The target was Protein NATD1 from Pleocyemata, possibly a single domain of it.

Target sequence: MSRAAAQDMQVVHDEENMEFYIKLGQDKAYLQYDILDPKTKAVDLQHTVVPEVFRGQGIAKVLAKVHMTCFIVLRCDAKL

Starting binder sequence: PSVEQIENVLIQLIEILTRLYNRILRRAEKRGKISKKERERMKEEFAEYMMDVYDEVMEEVEAEQ

The predicted pose of the binder on its target:
């Protein structure tokens, strides 16, 4: 259990598809963003797919904060 | 997931976002949109923000254990 639970959750940033995905054992969570959509500045956090196995306090918090930070970064890119 | 696993994911994401932000800033400097001094200041500010994010998330995660 501790070795399996200690197996790193691998974070992959797929820049071509504008998404992060997190692998936890056999399950994956996806965090999609839209870098090239400055027209929707009310910009959606709606491209996050979090399977039930990831739901719980920790991973949801991480994904929410990362999603907000990702929007900050993307808005900076659009302005510059 | 354990606290350690959550922390590992958070660190990985912070590193990725920081590298992306720094790449954006370097491009802006090459285009003359910001000065080198501005780029360094913005890098430092982003790093401080990410430290705050890390602290906030980890505090909440540990409180829920």

All structures and binding effects described here were predicted by computation, and none was measured experimentally.

## Round 1: V3I

Variant V3I had a predicted affinity similar to that of the starting design, which remained the current lead. Neither valine nor the larger isoleucine made steady target contact from this position in binder helix 1, although binder Q5 gained contact with target M9.

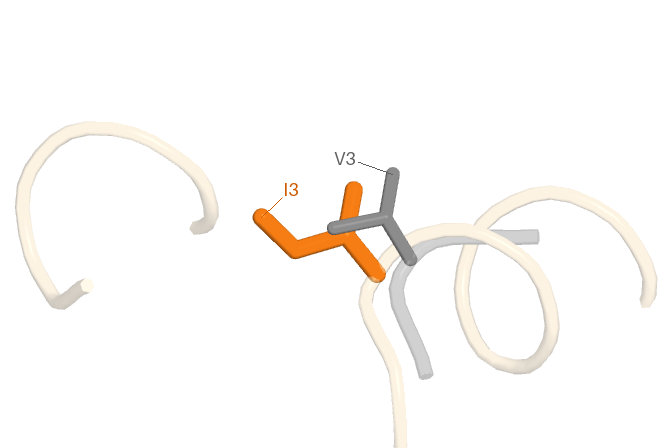
V3I is shown with no target residue close enough to draw; close-ups color the old side chain gray, the new one orange and target residues blue. The close-ups each come from a single predicted structure, whose polar contacts are dashed; the text goes by what most predictions agree on, which may be fewer bonds.

## Round 2: L10V+I16L+F46I

Given L10V+I16L+F46I, the binder was expected to bind about as well as the current lead, which was kept. Binder V10 still met target V62, and L16 added target F20 to the existing contacts with V11 and H13. In helix 2, the smaller I46 kept target V73 but lost T69. The pose shifted and other contacts were exchanged, so gains and losses may have canceled.

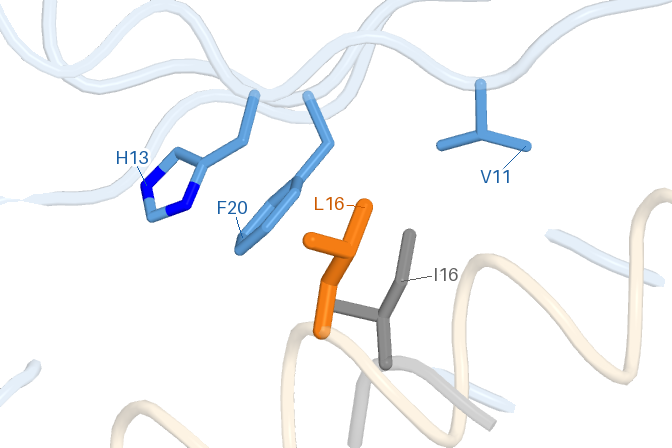
I16L is shown with target V11, H13 and F20.

## Round 3: I6T

In the I6T variant, the modelled association with the target was stronger, and it became the current lead. Binder I6 had rested against target G58. Threonine instead hydrogen-bonded to the backbone of target Q57 and lay against I59, which binder P1 now also reached. With both a hydroxyl and a methyl group, threonine probably suited a site where exposed loop backbone adjoins a nonpolar side chain.

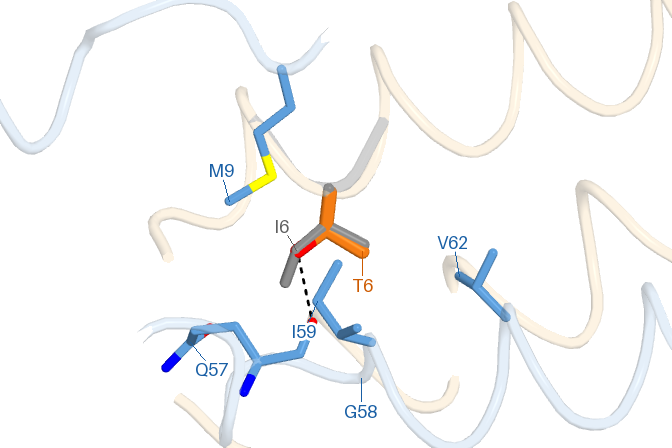
I6T is shown with target M9, Q57, G58, I59 and V62.

## Round 4: V9E+L20F+E56N

The effect of V9E+L20F+E56N was to reduce predicted binding sharply, leaving no reliable bound structure. In the current lead, binder V9 sat among target M9, V11 and I22, L20 lay against target V73, and E56 formed a salt bridge with target K65. Burying a charge at position 9 was a plausible cause, but the added bulk at 20 and lost charge at 56 could also have contributed.

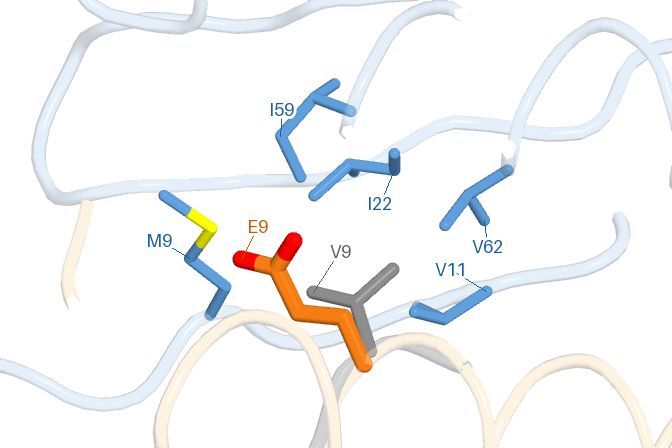
V9E is overlaid on the earlier pose with target M9, V11, I22, I59 and V62.

## Round 5: K33R

Variant K33R matched the current lead in computed affinity and was not adopted. In the binder's loop, K33 had only grazed target L80, whereas arginine lay against it and hydrogen-bonded to its backbone. Binder Q5 meanwhile lost its hydrogen bond to the backbone of target Q7, possibly offsetting that gain.

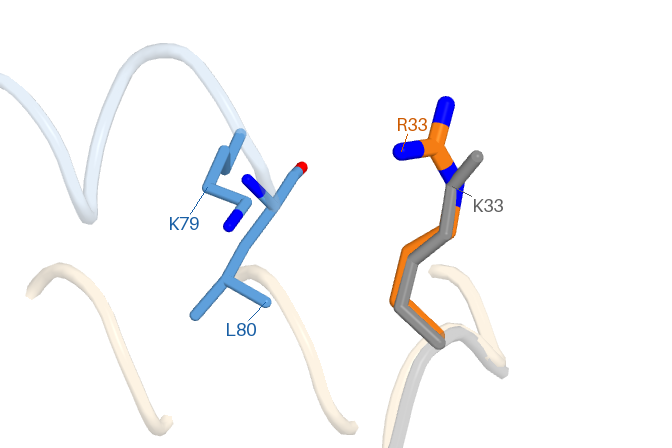
K33R is shown with target K79 and L80.

## Round 6: V3I+L13S+Y49F

With V3I+L13S+Y49F, the binder was predicted to bind better, and all three substitutions were carried forward. Binder position 3 stayed marginally in contact with target Q57. L13 had packed against target V11 and V66, but the small, polar serine only skimmed these and V62. In helix 2, F49 lacked the hydroxyl of tyrosine, gave up the hydrogen bond to target T69 and lay loosely beside M68, T69 and I72. These sparser contacts did not explain the improvement.

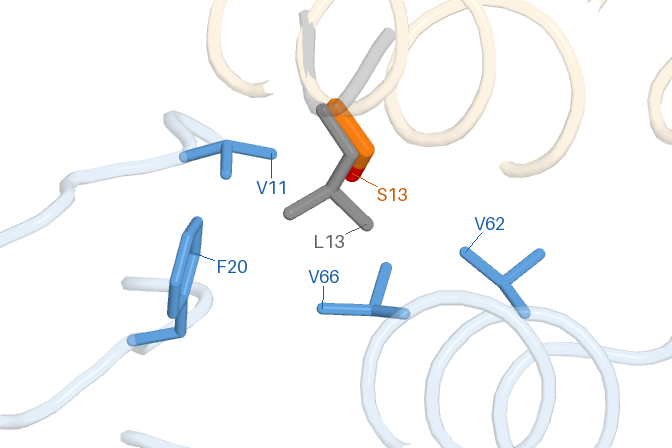
L13S is shown with target V11, F20, V62 and V66.

## Round 7: T6I+S13L+Y21F

In the T6I+S13L+Y21F variant, the predicted interaction was far weaker than in the current lead. Binder I6 kept target G58 but lost I59 and the hydrogen bond to Q57, while binder P1 lost target G56 and I59. L13 regained its packing against target V11 and V66, and F21 met target V73 and C76 as tyrosine had. Reversing the gain of round 3 probably accounted for part of the decline.

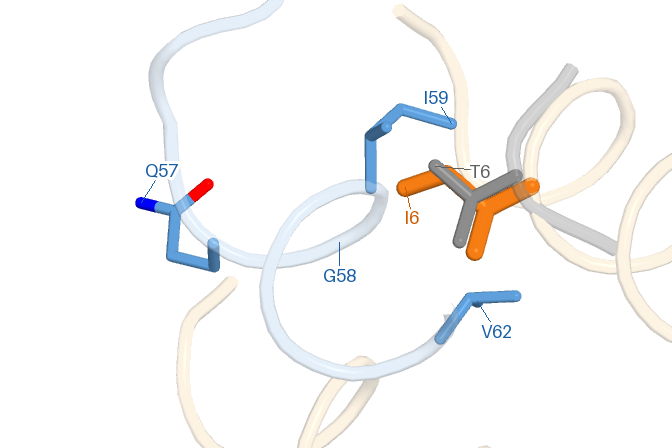
T6I is shown with target Q57, G58, I59 and V62.

## Round 8: V9T

V9T alone greatly reduced predicted binding, and the binder could no longer be placed with confidence. Binder V9 had been surrounded by target M9, V11, I22 and I59. Threonine has nearly the shape of valine but replaces a methyl group with a hydroxyl, which suggested that this nonpolar pocket could not compensate for burying a polar group.

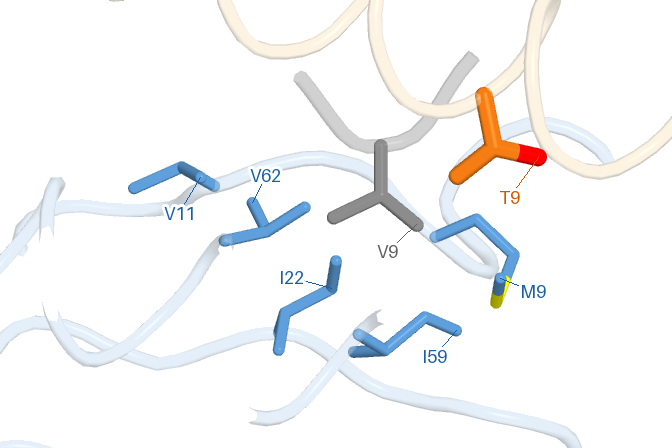
V9T is shown with target M9, V11, I22, I59 and V62.

## Round 9: T6I+V9I+Y21I

Variant T6I+V9I+Y21I had a much lower computed affinity than the current lead. Binder I9 kept the contacts of valine and also reached target V62, although binder L10 lost that residue. I21 still met target V73 and C76. I6 touched target Q57 without a hydrogen bond and lost G58 and I59. The shared reversion at position 6 suggested a common cause with round 7, but crowding at 9 or loss of the ring at 21 could not be excluded.

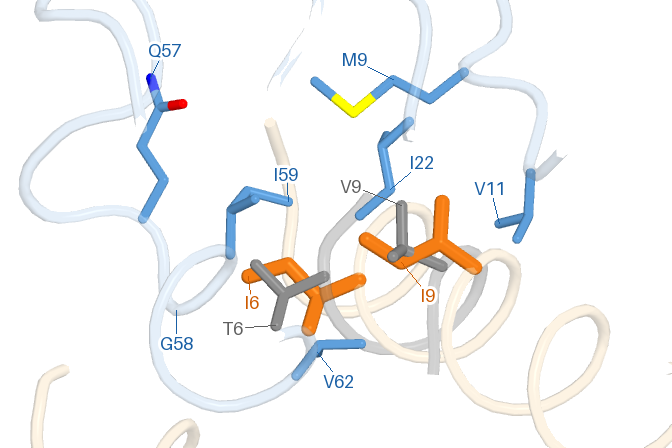
V9I and T6I are shown with target M9, V11, I22, Q57, G58, I59 and V62.

## Round 10: V9D

Given V9D, the binder was expected to bind far worse, and no dependable complex was obtained. Aspartate introduced a carboxylate where valine had fitted among target M9, V11, I22 and I59. Stripping water from a charge is costly without a partner for it, so this result supported the inference that binder position 9 had to be nonpolar.

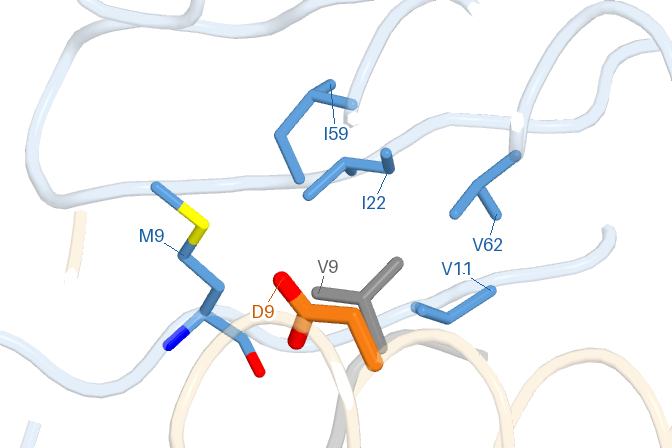
V9D is overlaid on the earlier pose with target M9, V11, I22, I59 and V62.

## Round 11: I3Y+E60W

In the I3Y+E60W variant, modelled binding was much weaker, with no credible bound arrangement. Binder I3 had only brushed target Q57, and E60 in helix 2 had lain against target K61. The large aromatic rings may have been hard to accommodate at this polar edge of the interface, but their effects were not separated.

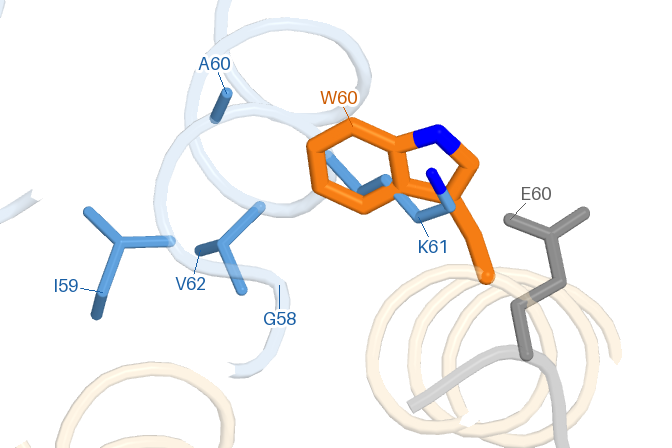
E60W is overlaid on the earlier pose with target G58, I59, A60, K61 and V62.

## Round 12: Q12M+R23E+E60K

Q12M+R23E+E60K cut predicted binding severely and left the binder's placement uncertain. Binder Q12 had hydrogen-bonded to the backbone of target M9 and V11, which a methionine side chain cannot replicate. R23E turned the salt bridge partner of target E15 into a like charge, and E60K placed a positive charge beside target K61. Any of these could have contributed.

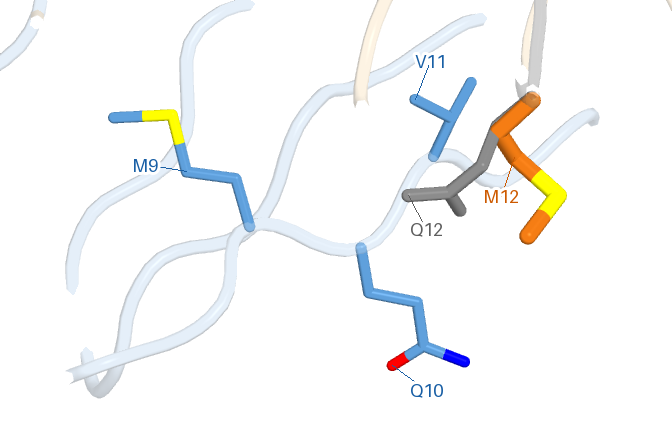
Q12M is overlaid on the earlier pose with target M9, Q10 and V11.

## Round 13: L20E+I24W+R31W

Variant L20E+I24W+R31W fell far below the current lead in predicted affinity and yielded no trustworthy complex. Binder L20 and I24 had both rested on target V73, with I24 also meeting D77, and R31 had hydrogen-bonded to the backbone of target L80. A charge against V73, excess bulk at 24 and loss of the arginine were all possible explanations.

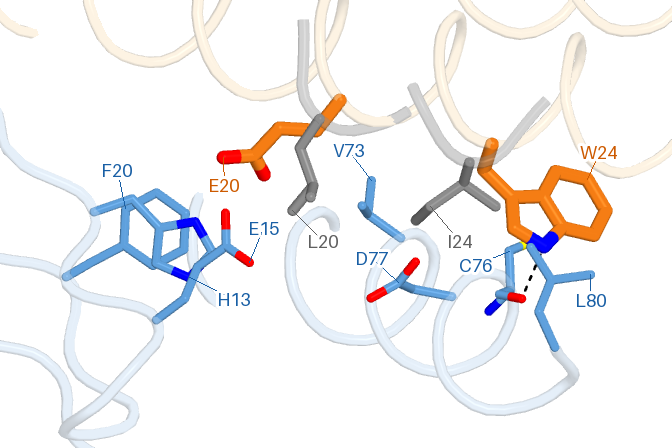
I24W and L20E are shown with target H13, E15, F20, V73, C76, D77 and L80.

## Round 14: E60N

With E60N, the binder was predicted to bind essentially as before, and the current lead was retained. Glutamate had lain along target K61, which the shorter, neutral asparagine hardly reached. Neither that contact nor a negative charge at binder position 60 therefore seemed essential.

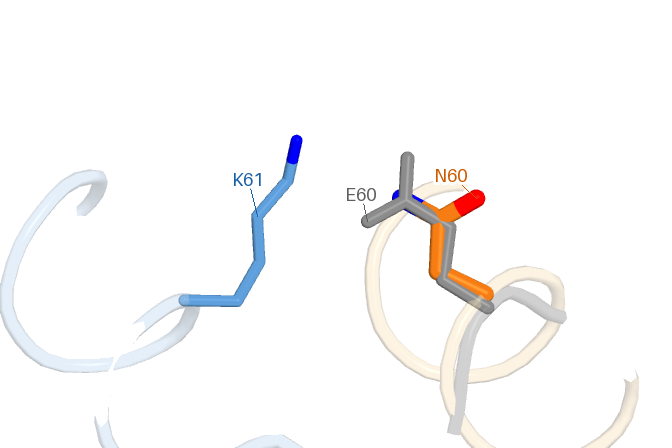
E60N is shown with target K61.

## Round 15: E56M+E60G

In the E56M+E60G variant, the computed interaction was far weaker and the bound structure was unreliable. Methionine removed the salt bridge from binder E56 to target K65, and glycine removed the side chain that met target K61. Since E60N had been tolerated, the lost salt bridge or glycine's tendency to destabilize a helix seemed likelier causes than the lost charge at 60.

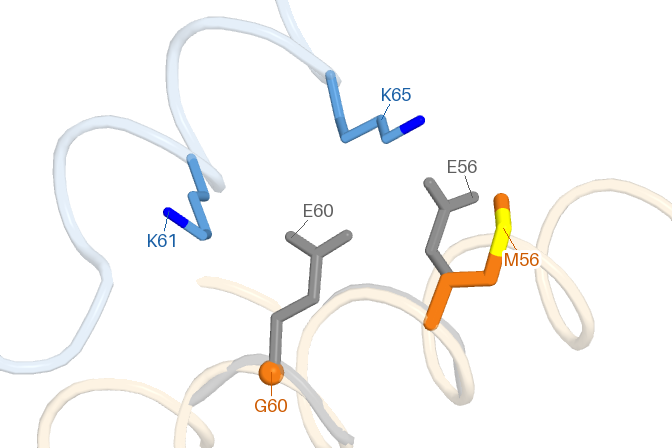
E56M and E60G are overlaid on the earlier pose with target K61 and K65.

## Round 16: Y21F+K33R+E64D

Y21F+K33R+E64D improved predicted binding, and the variant became the current lead. Binder F21 kept the contacts with target V73 and C76, suggesting that the tyrosine hydroxyl was dispensable. R33 again gained packing and a backbone hydrogen bond at target L80, while the shorter D64 preserved the salt bridge with target K61. K33R alone had been neutral in an earlier lead, so the gain could not be assigned to its new contacts.

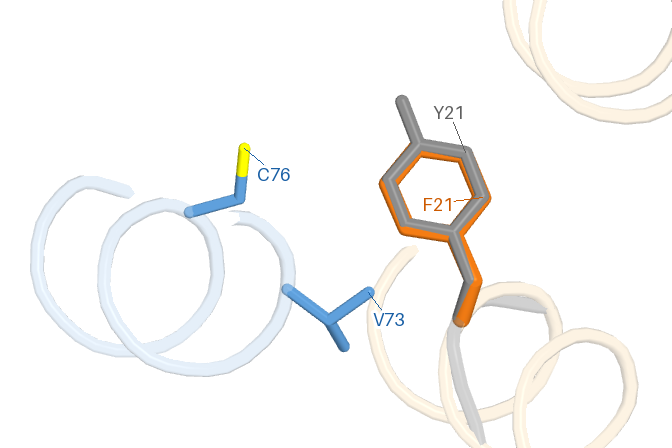
Y21F is shown with target V73 and C76.

## Round 17: T18S+L20M

Variant T18S+L20M had a higher predicted affinity than the current lead and replaced it. Binder position 18 made no steady target contact with either residue. Where L20 had met only target V73, M20 also reached H13 and L74, and binder T6 gained packing against target Q57. The long, flexible methionine may have filled this site better without adding charge or a rigid ring, although it was not tested alone.

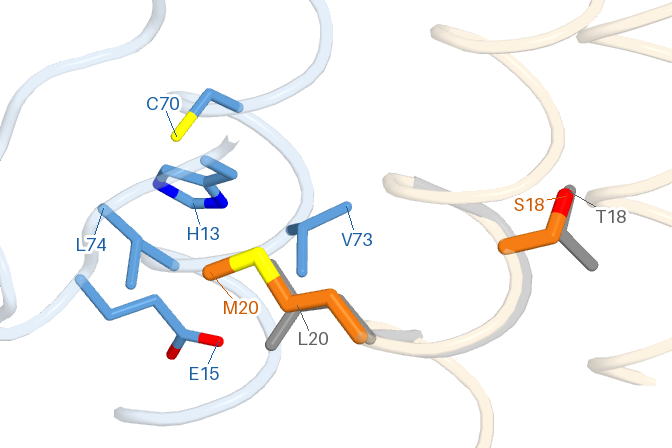
L20M and T18S are shown with target H13, E15, C70, V73 and L74.

## Round 18: Q5E+L10N+L25S

Given Q5E+L10N+L25S, the binder was expected to bind much worse, and no convincing complex emerged. Binder Q5 had made only light contact with target Q7 and M9, as had L25 with target L80, whereas L10 had packed against target V62. A polar amide against that valine was a plausible cause, though serine at 25 could also have weakened the binder's own fold.

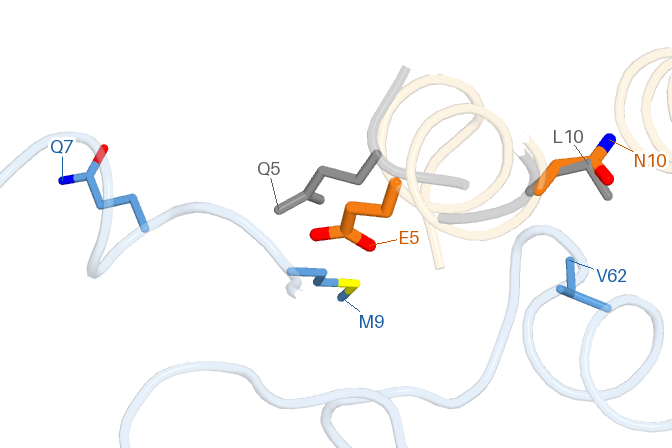
Q5E and L10N are overlaid on the earlier pose with target Q7, M9 and V62.

## Final design and interface preferences

The best design was the lead from round 17, carrying V3I+I6T+L13S+T18S+L20M+Y21F+K33R+Y49F+E64D. It was predicted to bind far better than the starting design, with a confidently modelled interface.

Final binder sequence: PSIEQTENVLIQSIEILSRMFNRILRRAEKRGRISKKERERMKEEFAEFMMDVYDEVMEEVEADQ

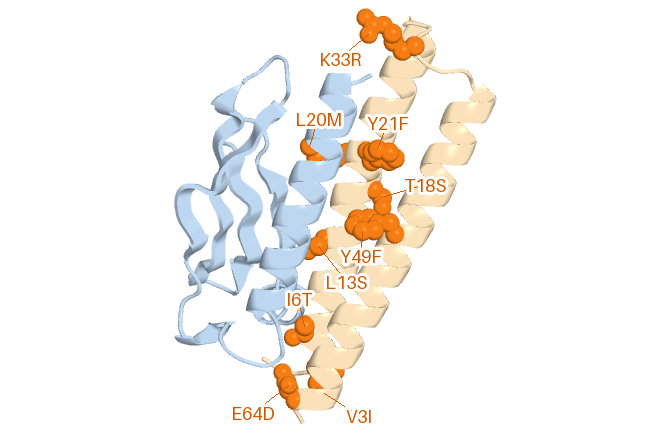
The final complex is shown with the target pale blue, the binder pale orange and side chains that differ from the start as orange spheres.

The clearest preferences, both isolated by single substitutions, lay early in binder helix 1. The predictions favored threonine over isoleucine at position 6, hydrogen-bonded to the backbone of target Q57 and packed against I59. At position 9 they favored valine, in the pocket formed by target M9, V11, I22 and I59.

The remaining preferences were less certain, resting on contacts and combined substitutions. The favored design placed nonpolar side chains at binder positions 10, 16, 17, 20, 21, 24, 46 and 49, covering target V11 and the helical surface from V62 to C76. Methionine appeared to suit position 20, and a small serine was compatible with 13. Around this core, binder Q12 hydrogen-bonded to the backbone of target M9 and V11. Binder R23 and R27 paired with target E15 and D77, and binder E56 and D64 with target K65 and K61.

The predictions argued most directly against a polar or charged residue at binder position 9. More tentatively, they disfavored polar residues at 10 and 20, large aromatics at 3, 20, 24, 31 and 60, glycine or lysine at 60, and loss of the hydrogen-bonding or charged side chains at 12, 23 and 56.